Student: The target is a bacterial rhodanese domain-containing protein: MRSILDAKTPVAVVDARTAQYDDGKRISGAISLPADSSTEAIEKALPDKNQLVVTYCSNLKCPASKILSEKLIEMGYKNVLKYPDGLEGWLQAGQPAAEASKPM

The starting minibinder is: SFYRAFYRLLGFAPFDYKGMSKKEMFLKGFDMFRRNFVQKYDVTLEEISEYAGIHAFYNRIKAADEVSDEDIRLMEEVFELMYEMIQRMKARQ

Structure prediction before any mutation:
Amino acid sequence: MRSILDAKTPVAVVDARTAQYDDGKRISGAISLPADSSTEAIEKALPDKNQLVVTYCSNLKCPASKILSEKLIEMGYKNVLKYPDGLEGWLQAGQPAAEASKPM
Amino acid sequence: SFYRAFYRLLGFAPFDYKGMSKKEMFLKGFDMFRRNFVQKYDVTLEEISEYAGIHAFYNRIKAADEVSDEDIRLMEEVFELMYEMIQRMKARQ
């Protein structure tokens, strides 16, 4: 099984949680792009509409990943994947949240 | 074979492939898979990894002036993976 962090495939992993629900822990390499972001903010964060994008949030009960993914598709992003298991599912699969992060 | 794997995928979204090269059939098959399944269904962590590999191969084929016999064999394998991914996505619904 190949990691989504394979260096040959550029992947934007985006955390769709709004500020109220964002505790700062992220899938390694992910950026914050809340589901209520403006189109302008989205285009700034994701300037290449052909880039592979994975949206996620906390877990299966969080709707933010789906909301953001649908908005991205409407805006013309071509390769959008919804990962509804979210940060909880990522950690349960033994994957690191921030491999390069230092606790300090 | 290539054609058998292609025809199974085509059953999800029929289109006229008359006159298409194998490269063209693969590019169109990928586009059907992306629009009708990947964009509409939730994915697992394993499926993210699978799609990333398919997407990388697609980009290489799209950029190639010519496709080799090895490329065609790999297209067949990728079609079979797409088919299996679709079956898993539908079974979870």

Tutor: All the structures and binding changes we discuss are computed predictions, unconfirmed by measurement.

Student: Does p.Arg34Glu + p.Asp42Ser strengthen binding to the target?

Tutor: No, predicted binding gets much weaker. The binder's Arg34, in helix 2, lies against the target's Lys78 and hydrogen-bonds to its backbone. The binder's loop residue Asp42 forms a salt bridge with target Lys82 and touches Pro84. The variant has no reliable placement, so its contacts are unknown. Glutamate cannot donate arginine's hydrogen bond and serine lacks aspartate's charge, so either could matter. The starting design remains the parent.

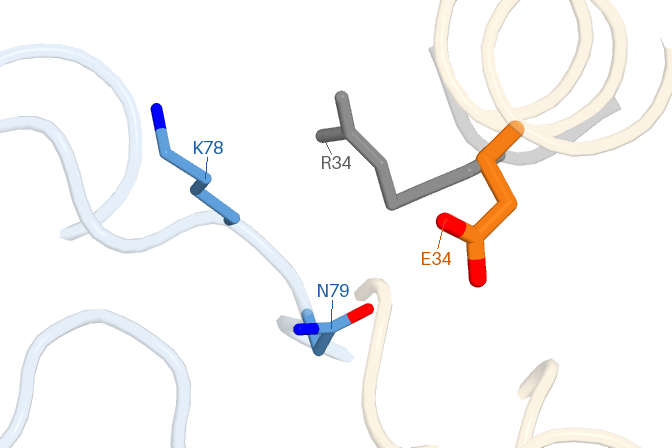
p.Arg34Glu overlaid on the parent's pose near target Lys78 and Asn79, with the old side chain gray, the new one orange and target residues blue. Throughout, dashed lines are the polar contacts of just the one model drawn; only those that persist from model to model count as bonds in the text.

Student: So if I introduce p.Asp42Thr + p.Leu45Glu, does binding go down?

Tutor: Yes, it is predicted to drop. Thr42 touches target Lys82 and Pro84 but makes no salt bridge. The binder's Leu45, in helix 3, rests on target Tyr83 and Trp90, whereas Glu45 keeps only Trp90. A charge probably suits that aromatic patch poorly, though the two effects cannot be separated.

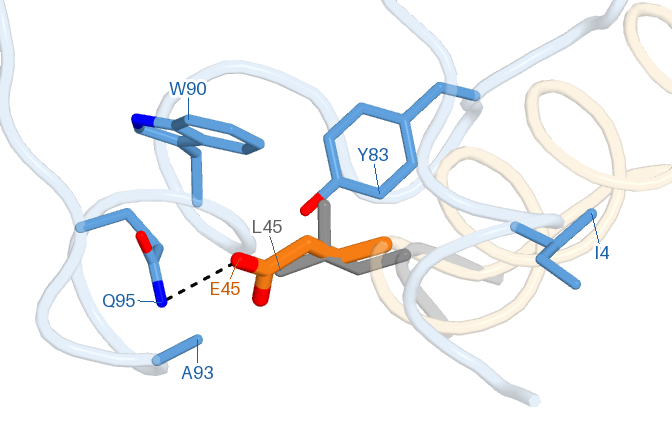
p.Leu45Glu with target Ile4, Tyr83, Trp90, Ala93 and Gln95.

Student: Could you tell me whether p.Arg34Glu + p.His55Trp tends to improve or spoil binding?

Tutor: It tends to spoil it, by prediction. Glu34 loses the backbone hydrogen bond and only grazes target Lys78 and Asn79. In helix 3, His55 touches target Asn79, and the larger Trp55 adds Pro10, Gln51 and Leu52. The binder's Leu45 also reaches target Met1. That extra surface brings no net gain, and both losing variants with Glu34 cast suspicion on it.

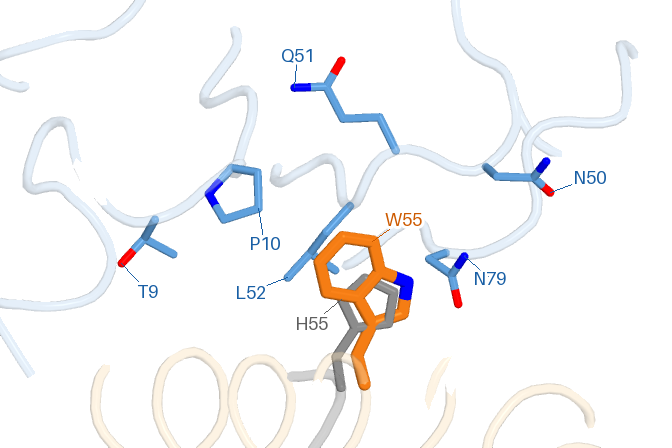
p.His55Trp with target Thr9, Pro10, Asn50, Gln51, Leu52 and Asn79.

Student: Would p.Glu46Ser be considered an affinity-maturing change?

Tutor: Yes, it matures predicted affinity. Neither side chain at this helix 3 position makes a lasting contact with the target, so the contacts do not explain the gain. Ser46 is carried forward in the new parent.

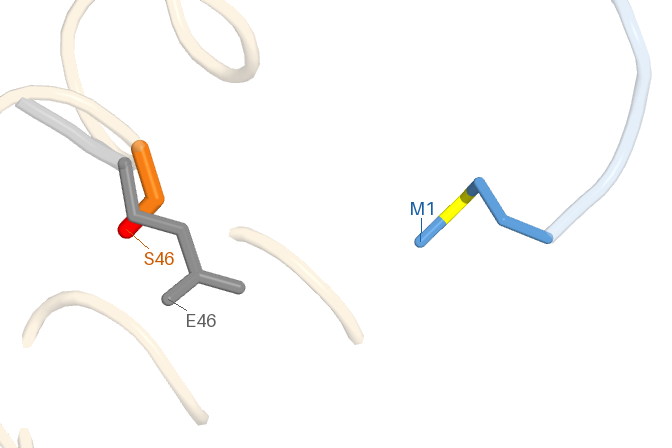
p.Glu46Ser with target Met1.

Student: Does p.Phe15Ser make this binder stickier?

Tutor: No, it is modelled as less sticky. Position 15 lies in a binder loop, and neither residue engages the target. Elsewhere, the binder's Arg34 stops resting on target Lys78, while Asp42's salt bridge to target Lys82, which comes and goes between models, reappears. Perhaps the phenylalanine supports the binder's own fold.

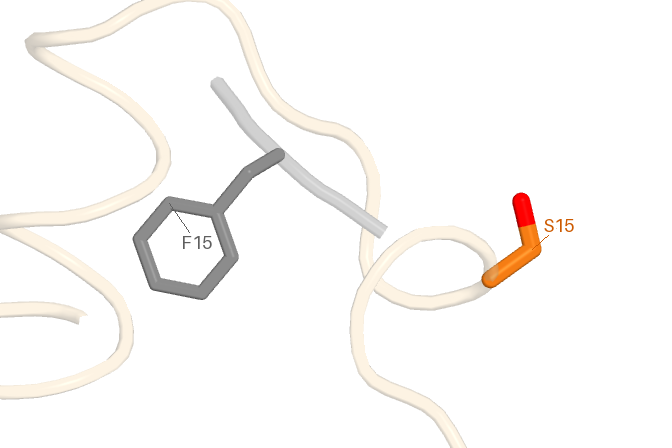
p.Phe15Ser, with the parent overlaid on the variant's pose and no target residue near enough to draw.

Student: Does p.Asp42Ser + p.Glu77Phe strengthen binding?

Tutor: No, computed binding gets far weaker. Asp42 touches target Pro84 in the parent, but Ser42 holds no contact. In helix 4, Glu77 forms a salt bridge with target Arg2, whereas Phe77 meets Met1, Ile4, Val54 and Leu81, and the binder shifts position. Its Arg34 comes off target Lys78, and hydrogen bonds from Gln39 to target Lys82 and from His55 to target Asn79 disappear. The new greasy side chain may draw the binder out of register, although Ser42 could also contribute.

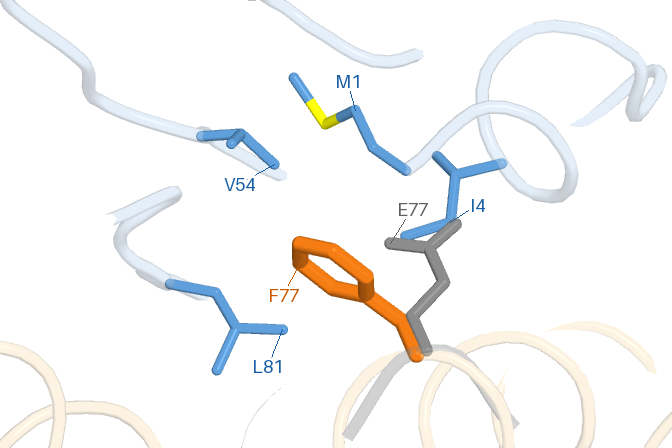
p.Glu77Phe with target Met1, Ile4, Val54 and Leu81, the parent overlaid on the variant's pose.

Student: If I introduce p.Gln39Ile + p.Val43Trp, does binding go down?

Tutor: Yes, the prediction drops. Gln39, in helix 2, touches target Ile73 and hydrogen-bonds to the Lys78 backbone and to Lys82. Ile39 keeps only the Ile73 contact. In the loop, Trp43 preserves Val43's contact with target Leu81 and its backbone pairing with Lys82, but the binder's Val38 loses Leu81. The Asp42 salt bridge and a bond from His55 to the target's Asn50 backbone appear. Lost hydrogen bonds or tryptophan's bulk could plausibly outweigh those gains.

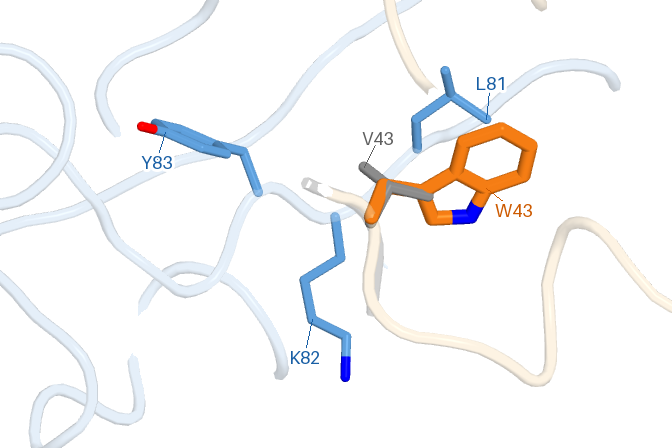
p.Val43Trp with target Leu81, Lys82 and Tyr83.

Student: I would like to know whether p.Gly29Met + p.Val43Leu tends to improve or spoil binding.

Tutor: It is predicted to spoil it badly. Position 29, in helix 2, has no stable target contact either way. Leu43 merely brushes target Leu81 and Pro84, and the backbone pairing with Lys82 is gone. The binder's Arg34 also loses packing against target Lys78, and Gln39 lets go of target Ile73 and Lys82. Compact, beta-branched valine may fit beside this target strand better, but Met29 could also disturb the binder.

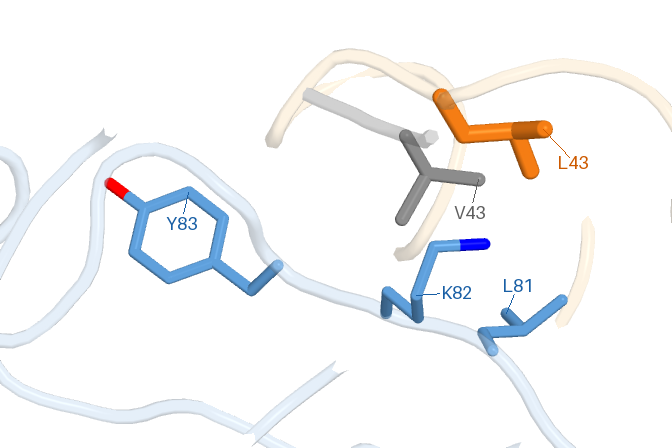
p.Val43Leu with target Leu81, Lys82 and Tyr83.

Student: Would p.Val43Leu + p.His55Tyr count as affinity-maturing?

Tutor: No, it sharply erodes predicted affinity. This time Leu43 retains valine's contacts. Tyr55 keeps histidine's packing and hydrogen bond with target Asn79, adding Thr9 and a bond to the Asn50 backbone. The binder's Arg34, Asp42 and Ala56 gain polar contacts with target Asn79, Lys82 and Thr9, respectively. However, the hydrogen bonds from Arg34 to the Lys78 backbone and from Gln39 to Lys82 vanish. Every larger residue tried at 43 accompanies a loss, which suggests a size limit, though none is tested alone.

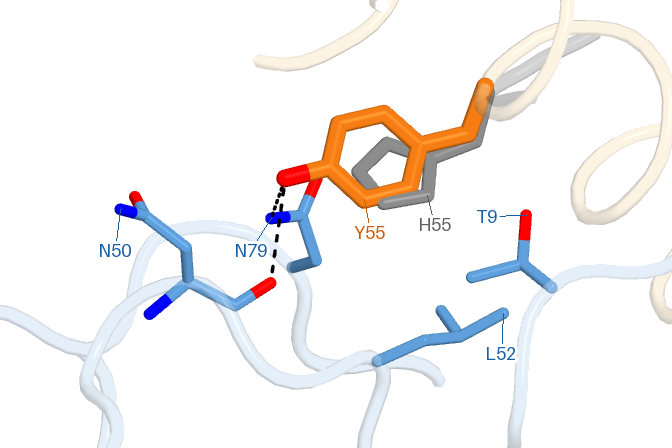
p.His55Tyr with target Thr9, Asn50, Leu52 and Asn79.

Student: Does p.Lys40Asp + p.Leu74Glu make the binder stickier?

Tutor: No, less sticky in the prediction. Lysine and aspartate at 40, in helix 2, both only skim target Lys82. Leu74, in helix 4, sits against target Ile4, and Glu74 gives that up. The binder's Gln39 loses its bond to the target's Lys78 backbone, while the Asp42 salt bridge returns. Trading a hydrophobic contact for a charge is a plausible cost.

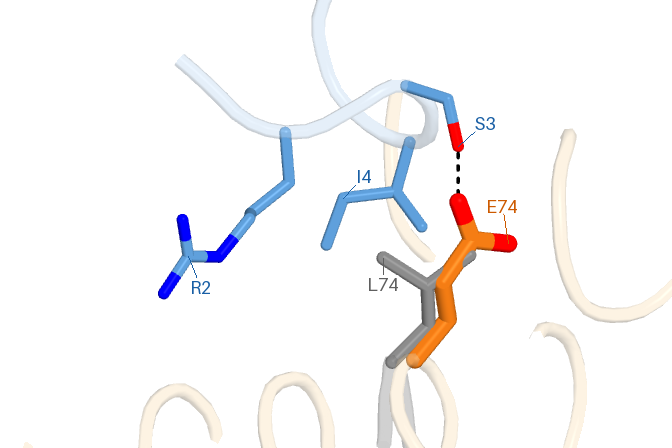
p.Leu74Glu with target Arg2, Ser3 and Ile4.

Student: Does p.Val38Ile strengthen binding?

Tutor: No, modelled binding gets weaker. Both side chains reach from helix 2 to target Leu81, so the contacts offer no explanation. The extra carbon may fit awkwardly in this parent.

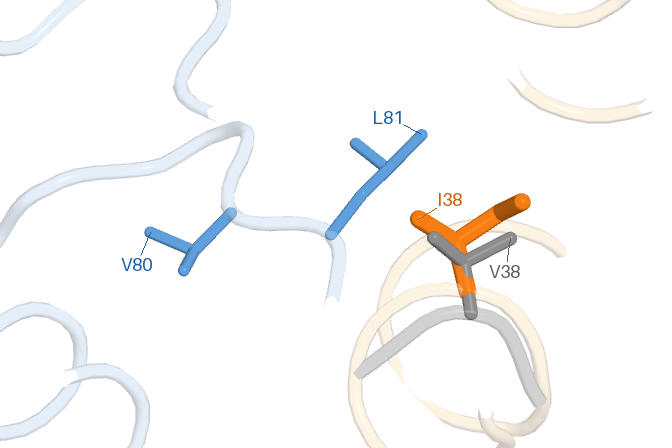
p.Val38Ile with target Val80 and Leu81.

Student: So if I introduce p.Arg73Tyr, does binding go down?

Tutor: No, it is expected to hold about steady. Neither residue at this helix 4 position keeps a contact with the target, which fits the lack of effect. The parent retains Arg73.

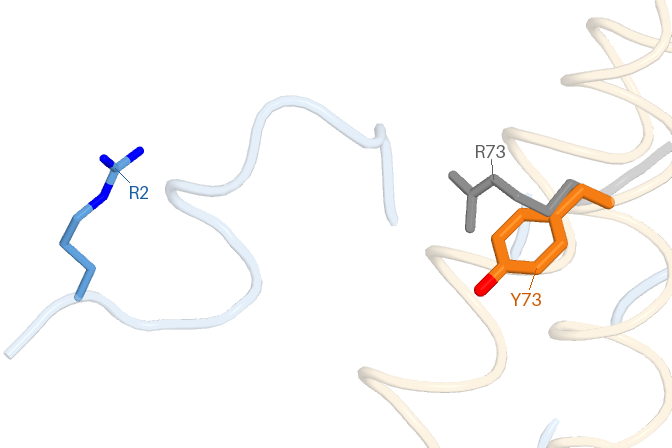
p.Arg73Tyr with target Arg2.

Student: Could you let me know whether p.Ser49Glu + p.Gly53Ser tends to improve or spoil binding?

Tutor: It tends to improve predicted binding. Both sit in helix 3, where Ser49 scarcely reaches target Leu5 and Gly53 only grazes Ile4 and Leu5. Now Glu49 forms a salt bridge with target Lys8, and Ser53 settles against Leu5. The binder's Ala52 gains a backbone-to-backbone hydrogen bond with target Thr9, which His55 also touches and hydrogen-bonds to. A complementary charge and a small added side chain may together seat the helix better. Both substitutions join the parent.

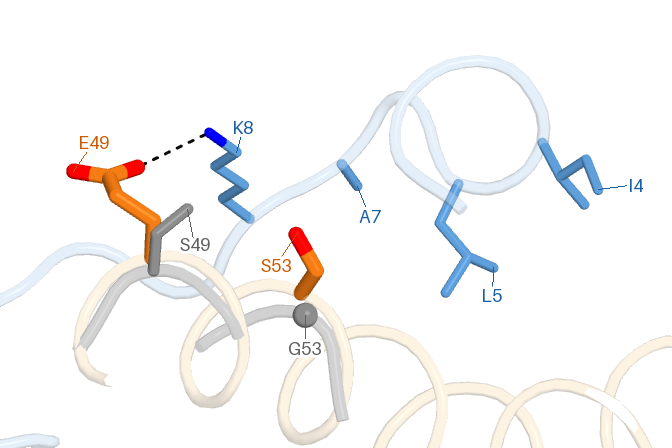
p.Ser49Glu + p.Gly53Ser with target Ile4, Leu5, Ala7 and Lys8.

Student: Would p.Phe15Ser + p.Lys40Arg be an affinity-maturing change?

Tutor: No, computed affinity erodes greatly. Ser15 again makes no contact, and Arg40 lacks even lysine's faint touch on target Lys82. The binder also loses Glu49's salt bridge to target Lys8 and the hydrogen bonds from Ala52 and His55 to target Thr9. Ser15 is unfavorable alone in an earlier parent, so Arg40 need not be the whole cause.

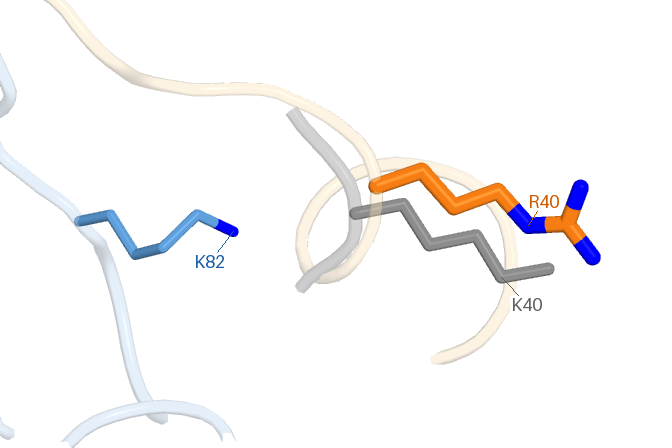
p.Lys40Arg with target Lys82.

Student: Does p.Val38Ile + p.Asp42Gly make the binder stickier?

Tutor: Yes, it is predicted to be stickier. Ile38 lies against target Leu81 just as valine does. Gly42 gives up the salt bridge to target Lys82 and hardly touches Lys82 or Pro84, so the contacts do not account for the gain. Glycine may let the loop bend in a way serine and threonine cannot. Since Ile38 alone loses earlier, Gly42 or the pairing may be responsible, but the parent has changed too. Both are carried forward.

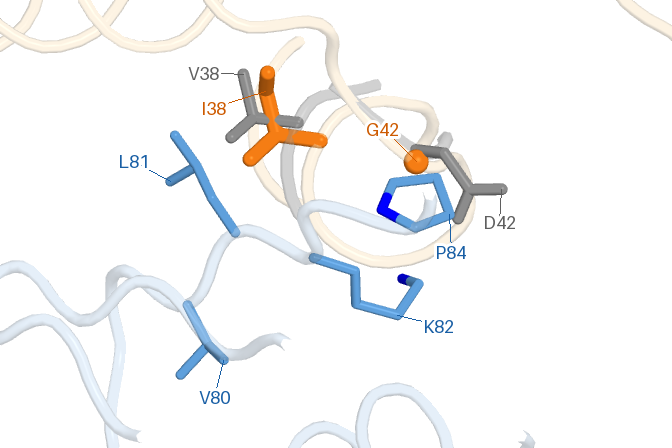
p.Val38Ile + p.Asp42Gly with target Val80, Leu81, Lys82 and Pro84.

Student: Does p.Phe15Ser + p.Gln39His strengthen binding?

Tutor: No, predicted binding weakens. His39 keeps glutamine's contacts with target Ile73 and Lys82 and adds a bond to the Lys78 backbone that this parent lacks. Ser15 remains without contacts, and the binder's His55 loses its packing against target Thr9. Ser15 could explain the decline, leaving histidine's own effect unresolved.

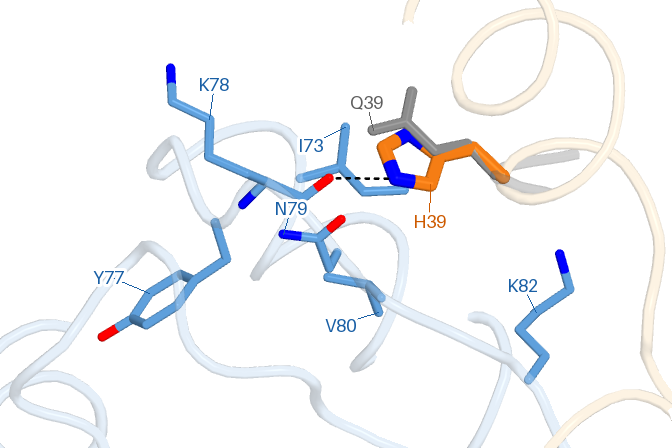
p.Gln39His with target Ile73, Tyr77, Lys78, Asn79, Val80 and Lys82.

Student: Which design comes out best overall?

Tutor: The one carrying p.Val38Ile + p.Asp42Gly + p.Glu46Ser + p.Ser49Glu + p.Gly53Ser. It has a confidently modelled interface and is predicted to bind far better than the start: SFYRAFYRLLGFAPFDYKGMSKKEMFLKGFDMFRRNFIQKYGVTLSEIEEYASIHAFYNRIKAADEVSDEDIRLMEEVFELMYEMIQRMKARQ

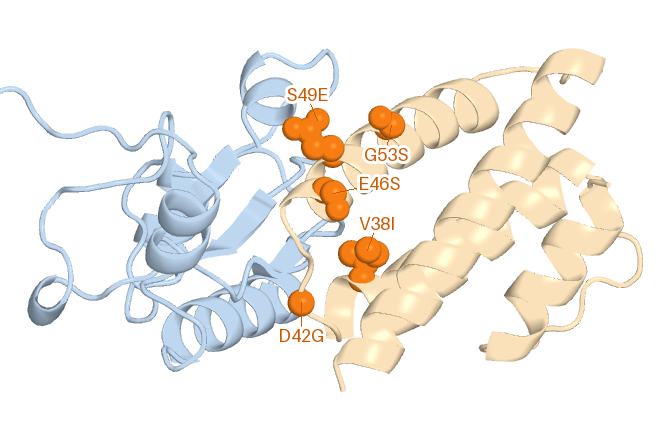
The final complex, with the target pale blue, the binder pale orange and side chains that differ from the start as orange spheres.

Student: What does this target want from a binder?

Tutor: The predictions favor hydrophobic side chains over the target's strands. The binder's Ile38, Val43, Ile48 and Tyr51 gather around target Leu81. Ile48 also covers target Val54 and Tyr83, Tyr51 covers Leu52, and Leu45 meets Tyr83, Trp90 and Gln95.

Hydrogen bonds appear to set the register: binder Arg34 to the target's Lys78 backbone, Gln39 and the Val43 backbone to Lys82, Tyr51 to Asn79, and the Ala52 backbone to Thr9. The binder's His55 fits against target Thr9 and Asn79.

The predictions also favor serine at binder position 46, glycine at 42 together with Ile38, and glutamate at 49 together with Ser53. Neither the Asp42 nor the Glu49 salt bridge features in the final model, so neither looks essential.

They argue against replacing Phe15, despite its distance from the target. More tentatively, since these come from paired substitutions, they disfavor larger residues at 43, acidic ones at 34, 45 or 74, bigger aromatics at 55, and phenylalanine at 77.